The binder covers a patch of loops and helices on a bacterial histidine phosphatase family protein. The patch includes a stretch of hydrophobic side chains and a polar area bearing both positive and negative charges.

Target sequence: MSTSQPQPAHGMIRPLRSVILLRHGQHNAAAPNQLGGLTELGKKQASVTAERLKDESIDRIVASEYRRARQTADAVASHHPSITIETDADICECVPSVPPGQEVFYPEGVKASQTAECREHLDRAYSRYFESDNEGTTLLVCHGNVIRYLLCRVLAVRLDAWARFDIHNCGICRVSSKTYLGTQVTGLNDVGHLPPALLTYG

Starting binder, a 73-residue minibinder: MSEEDRRRRAALKARLLEEVASTEISEPDRRWLRVVARRLVKVPSLSVEGAALAWAHFAERSGDSYLEVDEDE

A model of the two together, with the target as the first chain:
Amino acid sequence: MSTSQPQPAHGMIRPLRSVILLRHGQHNAAAPNQLGGLTELGKKQASVTAERLKDESIDRIVASEYRRARQTADAVASHHPSITIETDADICECVPSVPPGQEVFYPEGVKASQTAECREHLDRAYSRYFESDNEGTTLLVCHGNVIRYLLCRVLAVRLDAWARFDIHNCGICRVSSKTYLGTQVTGLNDVGHLPPALLTYG
Amino acid sequence: MSEEDRRRRAALKARLLEEVASTEISEPDRRWLRVVARRLVKVPSLSVEGAALAWAHFAERSGDSYLEVDEDE
């Protein structure tokens, strides 16, 4: 059984695992933060994104417990009526590390235990969505830091590189796992569905 | 650091703190932003213009992350 033997046709023999990572739409500031809902612009972003994803073959929708993520997931789920949205605390926003060179933005009050706890729950999420035998397509609706950390895990790069790239509100990232190709990022901050007026980071 | 540079940094700090005070956010987030604003204007390697730009980029994202910070420095 050498690697020179013909491989089965792509996607026809073994199930693919795909993960779509969607950052929530623009949201209002709130006290407490997890209760902040989508702005009117954020609702438009979510609606356009829902149209983009309506013909995707999605088997599961999992959202962060934060209101902004649940509202974004609701918009997508409106086109997938057979799917009940699940929530997962392990994809709620947190700071996984203080990025090198950005210490001014992360004051001394940020405790090592807070970043360690962040990495712990994100590593559980990684194991759950990227390392298990889940077949089919899972949509994760979550946050900028979460998506970037998980992608660093997928790419096997330094985990503190998460802040070296960015994701728009309702930006789409895609990860595919294939038997003969392994795990690949097939989309990173895809905003092709968003007109310029809907491009925000907040 | 020149007296003019010090004066411009003090003016920037006052403007940023006023912006933080007027934004509808939780008190933990407000504490975080106040500490960042105070520190950012003091970074010697940043010009006043550089500090203002860095703040604008950071503030655009401030509602996405939550951190507990001590302000009693």

Every structure and every change in binding described here is computed, not measured. Each design is made from the best one so far, called the parent, and compared with it. Changed positions always belong to the binder.

## Design 1: position 65

Q: Loop residue S65 lightly touches target E93, V95 and N145. Is S to D at position 65 predicted to be better, worse or a tie?

A: Far worse. The binder has no reliable modelled placement, so new contacts cannot be read. A negative charge beside target E93 may be the trouble. The parent stays.

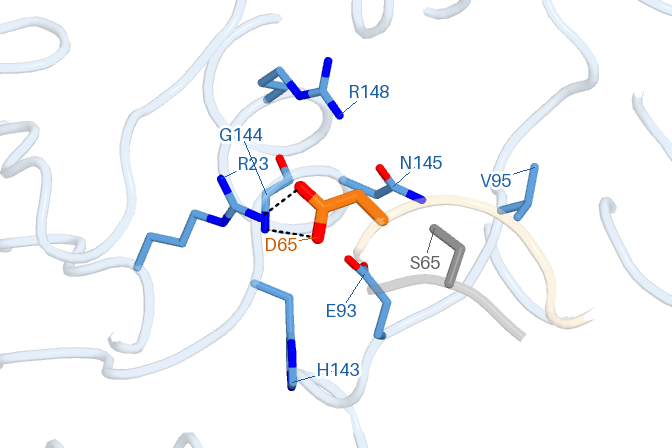
S to D at position 65, with the old side chain gray, the new one orange, and target residues, including E93, V95 and N145, blue. These views use one predicted model apiece and draw its polar contacts as dashes; only those that persist from model to model count as bonds in the text.

## Design 2: position 29

Q: D29, in helix 2, grazes target N33. Does D to H at position 29 help or hurt predicted binding?

A: It helps, and this design becomes the parent. H29 only brushes target A29, but binder S26 gains a backbone-to-backbone hydrogen bond with A29, and binder Y66 settles against target N33. The benefit may be indirect, through better seating of these loops.

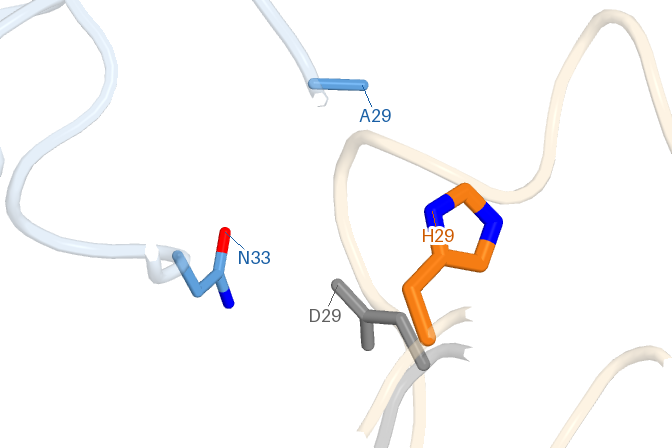
D to H at position 29, with target A29 and N33.

## Design 3: position 66

Q: Loop residue Y66 rests against target N33. Does Y to Q at position 66 weaken or strengthen the modelled grip?

A: It strengthens it, and the change is kept. Q66 still lies against N33, and the backbone of binder D64 gains a hydrogen bond to that residue. A slimmer, flexible amide may suit this polar neighbor better than a ring does.

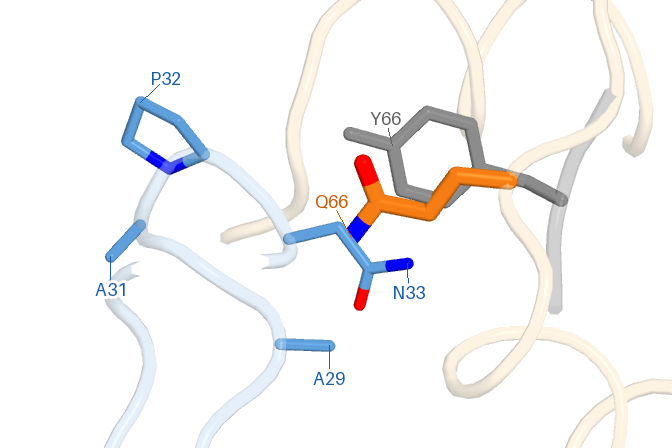
Y to Q at position 66, with target A29, A31, P32 and N33.

## Design 4: positions 26, 60 and 67

Q: Loop residue S26 shares a backbone hydrogen bond with target A29. E60, in helix 3, lies against target Y201 and bonds to its backbone. Loop residue L67 contacts target V95, Y106 and V110. What would you expect from S to A at position 26, E to A at position 60 and L to V at position 67 together?

A: A predicted improvement, and all three carry forward. A26 bonds to the backbone of target A30 instead and meets P32. A60 makes no lasting contact, and V67 keeps only V110. Binder R61 takes over the bond to Y201, and binder S65 gains one to target E93, while binder D64 loses its contacts with N33 and E93. Smaller side chains may let the binder reseat, but no single change can be credited.

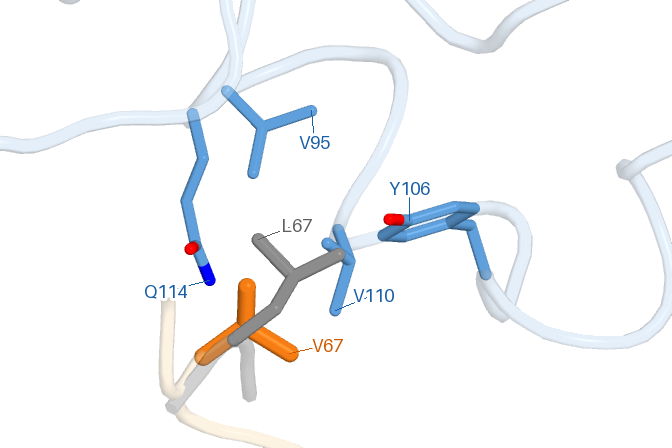
L to V at position 67, with target V95, Y106, V110 and Q114.

## Design 5: position 68

Q: Loop residue E68 hydrogen-bonds through its backbone to target Q114. What does E to N at position 68 do to predicted affinity?

A: It lowers it, so the parent stays. N68 keeps the same bond, and the contacts leave the decline unexplained.

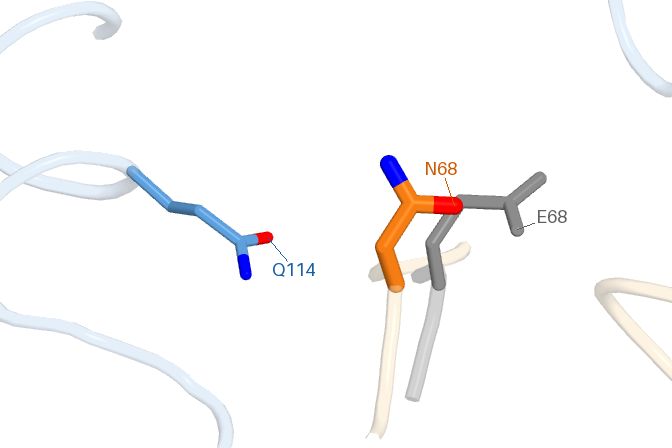
E to N at position 68, with target Q114.

## Design 6: position 54

Q: A54, in helix 3, just reaches target F105. Does A to K at position 54 make the modelled association less stable?

A: Yes, much less stable, and the change is dropped. No dependable arrangement of the complex emerges. A long, charged side chain probably fits poorly at the hydrophobic contact around F105.

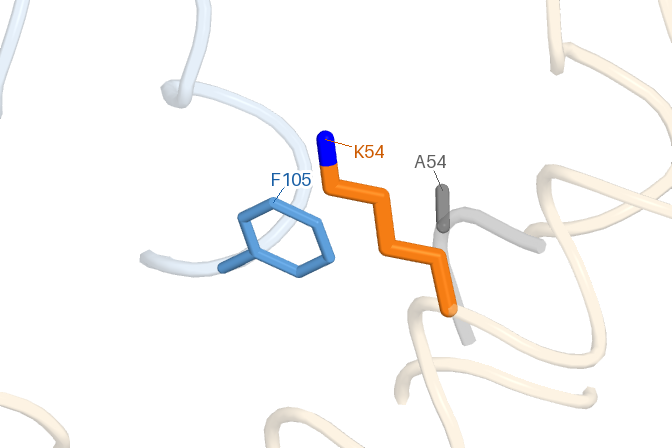
A to K at position 54, laid onto the parent's pose, with target F105.

## Design 7: positions 22, 24 and 29

Q: S22, in helix 1, has no lasting target contact. Loop residue E24 grazes target A30, and H29 grazes target A29. How do S to E at position 22, E to D at position 24 and H to L at position 29 rate together in the prediction: better, worse or a tie?

A: Far worse, and none is kept. E22 stays out of contact, D24 brushes target A29 and A30, and L29 brushes A29. Binder I25 now meets A29, and the backbone bond of binder A26 moves from A30 to A29. These modest shifts neither explain so large a loss nor single out one change.

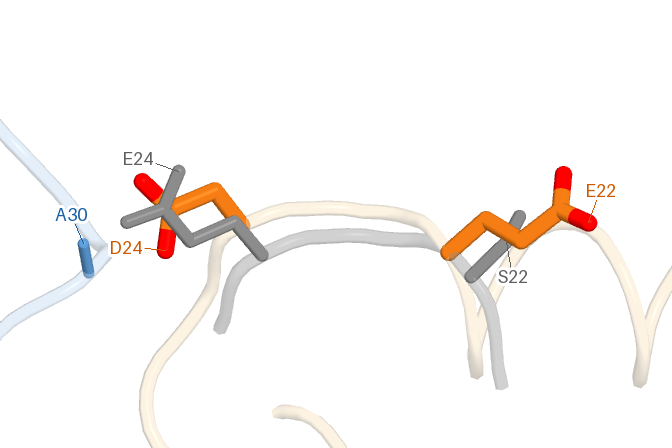
E to D at position 24 and S to E at position 22, with target A30.

## Design 8: position 69

Q: Loop residue V69 sits against target P107 and V110. Is V to M at position 69 predicted to help or hurt binding?

A: It hurts badly, so valine stays. M69 keeps P107 but loses V110. Compact, branched valine seems to fit both neighbors in a way that the longer methionine does not.

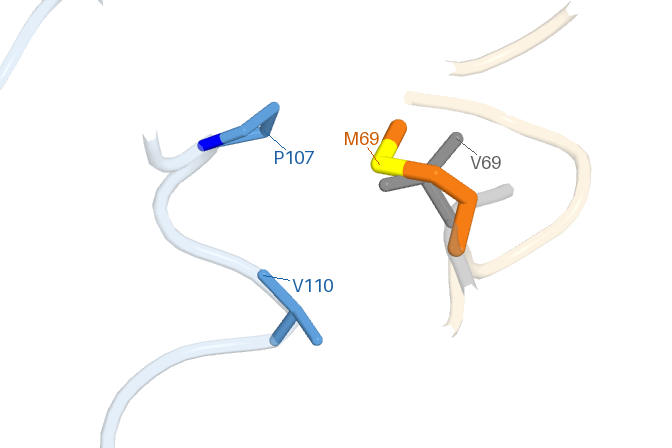
V to M at position 69, with target P107 and V110.

## Design 9: positions 29, 36 and 54

Q: H29 grazes target A29. V36, in helix 2, presses against target F105, which A54 touches lightly. Do H to L at position 29, V to A at position 36 and A to K at position 54 weaken or strengthen the predicted grip?

A: They weaken it greatly, and the parent stands. L29 brushes A29, and A36 hardly reaches F105. K54 lies against F105 and bonds to the backbone of target G101. Binder A26 shifts from target A30 and P32 to A29 and A31, and binder R39 loses its bond to the backbone of target E103. Thinner packing around F105 may contribute, though K54 is already costly alone.

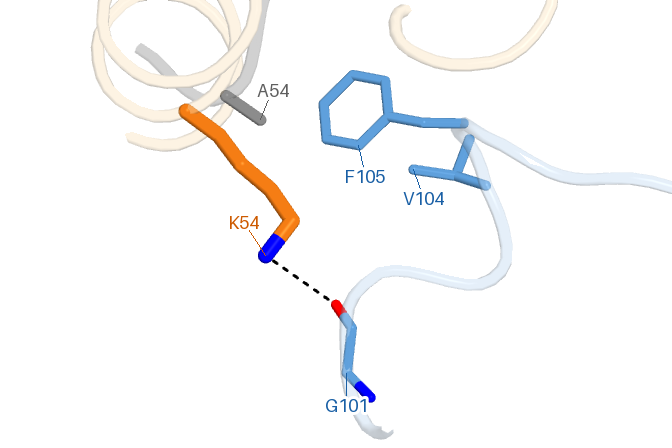
A to K at position 54, with target G101, V104 and F105.

## Design 10: positions 24, 36 and 54

Q: E24 grazes target A30, while V36 sits firmly and A54 lightly against target F105. What would you anticipate from E to D at position 24, V to A at position 36 and A to K at position 54?

A: A steep predicted decline, so all are discarded. The binder's placement is too uncertain to show contacts. K54 alone has the same effect, so this says little about the other two changes.

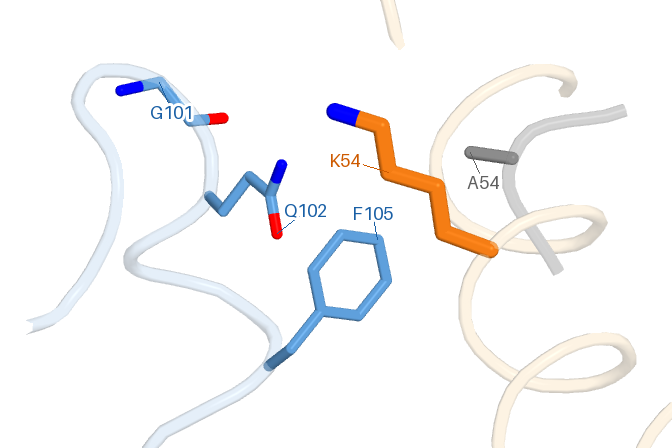
A to K at position 54, laid onto the parent's pose, with target G101, Q102 and F105.

## Design 11: position 65

Q: In the current parent, S65 hydrogen-bonds to target E93 and N145. What does S to Y at position 65 do to computed affinity?

A: It lowers it sharply, and serine stays. Y65 lies against target E93 and V95 but makes neither bond. Binder W32 slides from target Y106 to P107, and binder A26 loses its bond to A30. Taken with the aspartate result, this suggests a site for a small, uncharged hydrogen-bonding group.

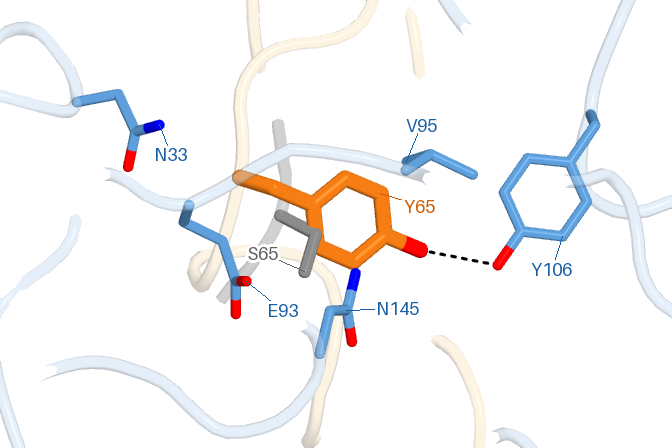
S to Y at position 65, with target N33, E93, V95, Y106 and N145.

## Design 12: position 61

Q: R61, in helix 3, forms a salt bridge with target D166, lies against Y201 and bonds to its backbone. It also sits near the like charges of target R23 and R148. Does R to Y at position 61 destabilize the predicted association?

A: Yes, severely, so arginine stays. Y61 keeps only the packing against Y201, and binder S65 loses its bond to target E93. The salt bridge and hydrogen bond apparently outweigh any repulsion from the nearby arginines.

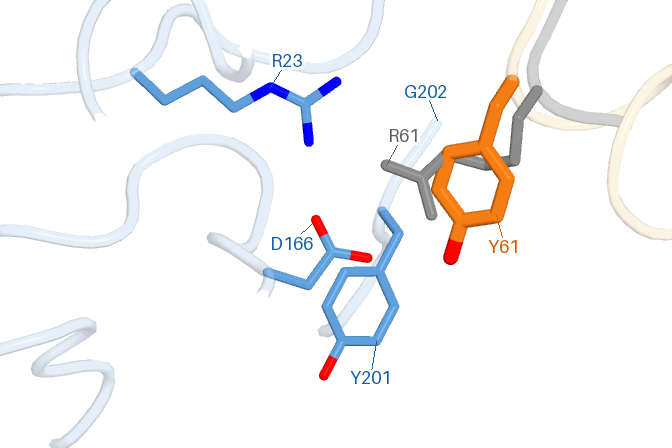
R to Y at position 61, with target R23, D166, Y201 and G202.

## Design 13: position 64

Q: D64, in helix 3, forms a salt bridge with target R23 and bonds through its backbone to target R68. Is D to E at position 64 better, worse or a tie in the prediction?

A: About a tie, and the parent stays. E64 keeps both interactions and adds a hydrogen bond to target H24, but comes close to negatively charged target E93. The gain and the repulsion may cancel.

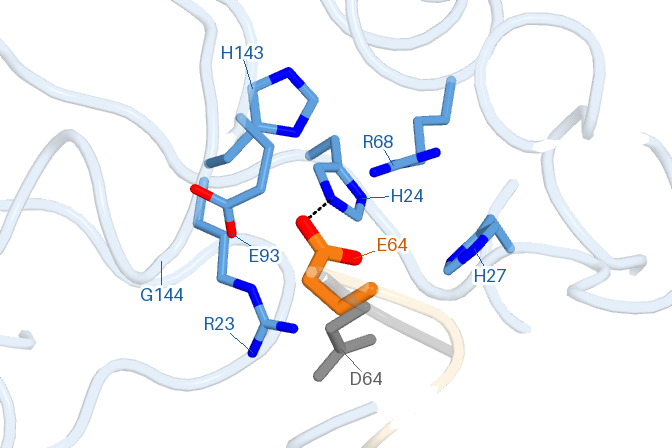
D to E at position 64, with target residues including R23, H24, R68 and E93.

## Design 14: position 24

Q: E24 has only a glancing contact with target A30. Does E to P at position 24 help or hurt modelled binding?

A: Neither, so the change is not carried forward. P24 grazes A30 too. The loop seems to tolerate a rigid residue here and to manage without the charge.

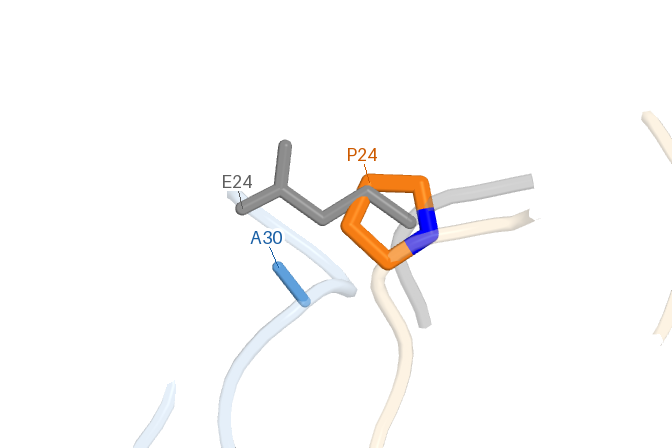
E to P at position 24, with target A30.

## Design 15: position 24

Q: Starting again from E24 and its light touch on target A30, does E to N at position 24 weaken or strengthen the predicted grip?

A: It weakens it, and glutamate stays. N24 brushes A30 as before, so the contacts offer no reason. Lost charge alone is an unlikely cause, since proline is also uncharged.

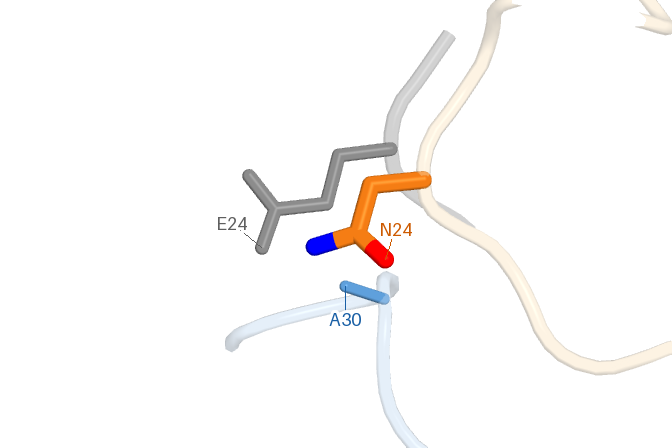
E to N at position 24, with target A30.

## Design 16: positions 25, 26 and 63

Q: Loop residue I25 grazes target A29 and A30. A26 bonds backbone to backbone with A30 and rests on target P32. The backbone of G63, in helix 3, bonds to target H27. What do you expect from I to L at position 25, A to L at position 26 and G to V at position 63?

A: A large predicted decline, and none is kept. L25 brushes only A29, and L26 keeps P32 but loses the backbone bond. V63 retains its bond and adds packing against H27 and A29, while binder S65 loses its bond to target E93. Added bulk may push the backbones out of register, though the three effects cannot be separated.

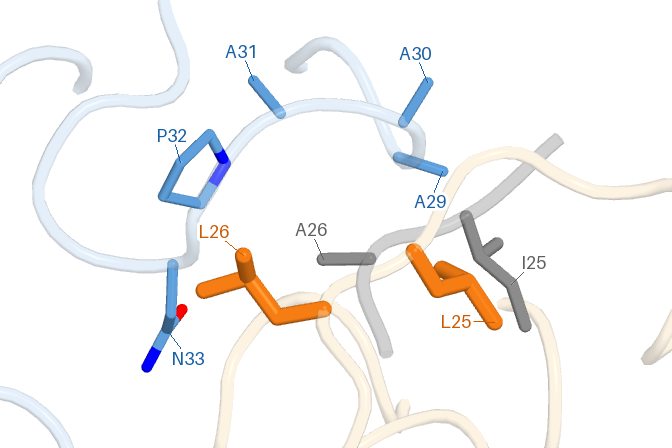
A to L at position 26 and I to L at position 25, with target A29, A30, A31, P32 and N33.

## Design 17: position 40

Q: L40, in helix 2, nestles against target V104 and F105. What does L to Q at position 40 do to predicted affinity?

A: It lowers it greatly, and leucine stays. The binder no longer has a trustworthy modelled position. A polar amide is probably a poor partner for these hydrophobic side chains.

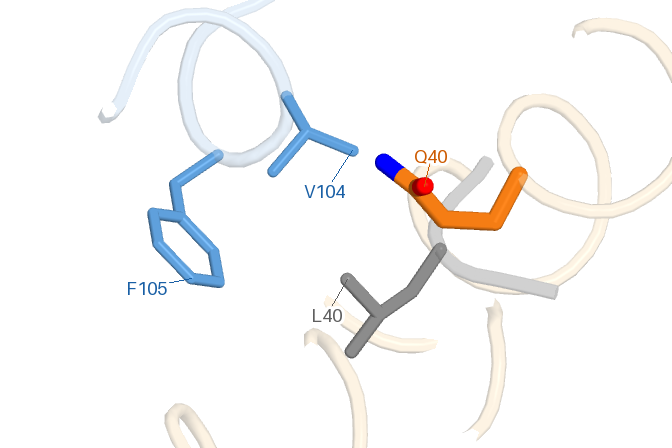
L to Q at position 40, laid onto the parent's pose, with target V104 and F105.

## What this target wants

Design 4 is the best overall, predicted to bind far better than the start, with a confidently modelled interface. It carries S to A at position 26, D to H at position 29, E to A at position 60, Y to Q at position 66 and L to V at position 67.

Final binder: MSEEDRRRRAALKARLLEEVASTEIAEPHRRWLRVVARRLVKVPSLSVEGAALAWAHFAARSGDSQVEVDEDE

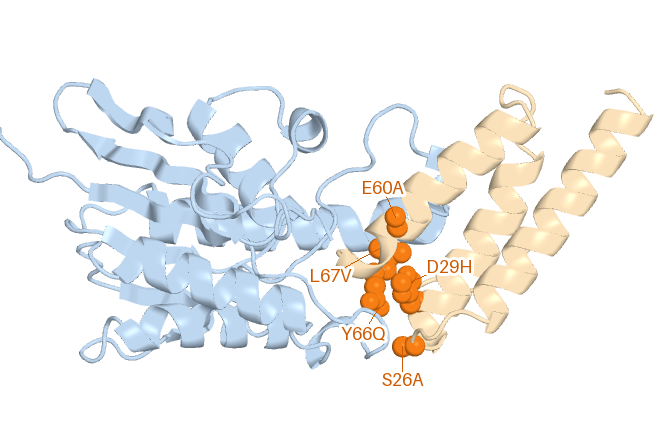
The whole final complex, with the target pale blue, the binder pale orange and the side chains that differ from the start as orange spheres.

The predictions favor hydrophobic cover for the target stretch from V104 to V110. Binder W32, V36, L40, V43 and F58 supply it, joined by compact valines at positions 67 and 69, while binder R39 bonds to the target backbone. Glutamine at 40, lysine at 54 and methionine at 69 each carry a large predicted cost.

In the polar area, the predictions favor arginine at binder position 61 for target D166 and Y201, either acidic residue at 64 for target R23, and small, neutral serine at 65 for target E93 and N145. They argue against tyrosine at 61, and against aspartate or tyrosine at 65.

Along the target stretch from H27 to N33, the predictions favor histidine over aspartate at binder position 29 and glutamine over tyrosine at 66. Small residues at 26 and 63 accompany close backbone bonding, though neither is tested alone. Asparagine at 24 or 68 is predicted to weaken binding despite unchanged contacts, so keeping a contact does not ensure that a change is harmless.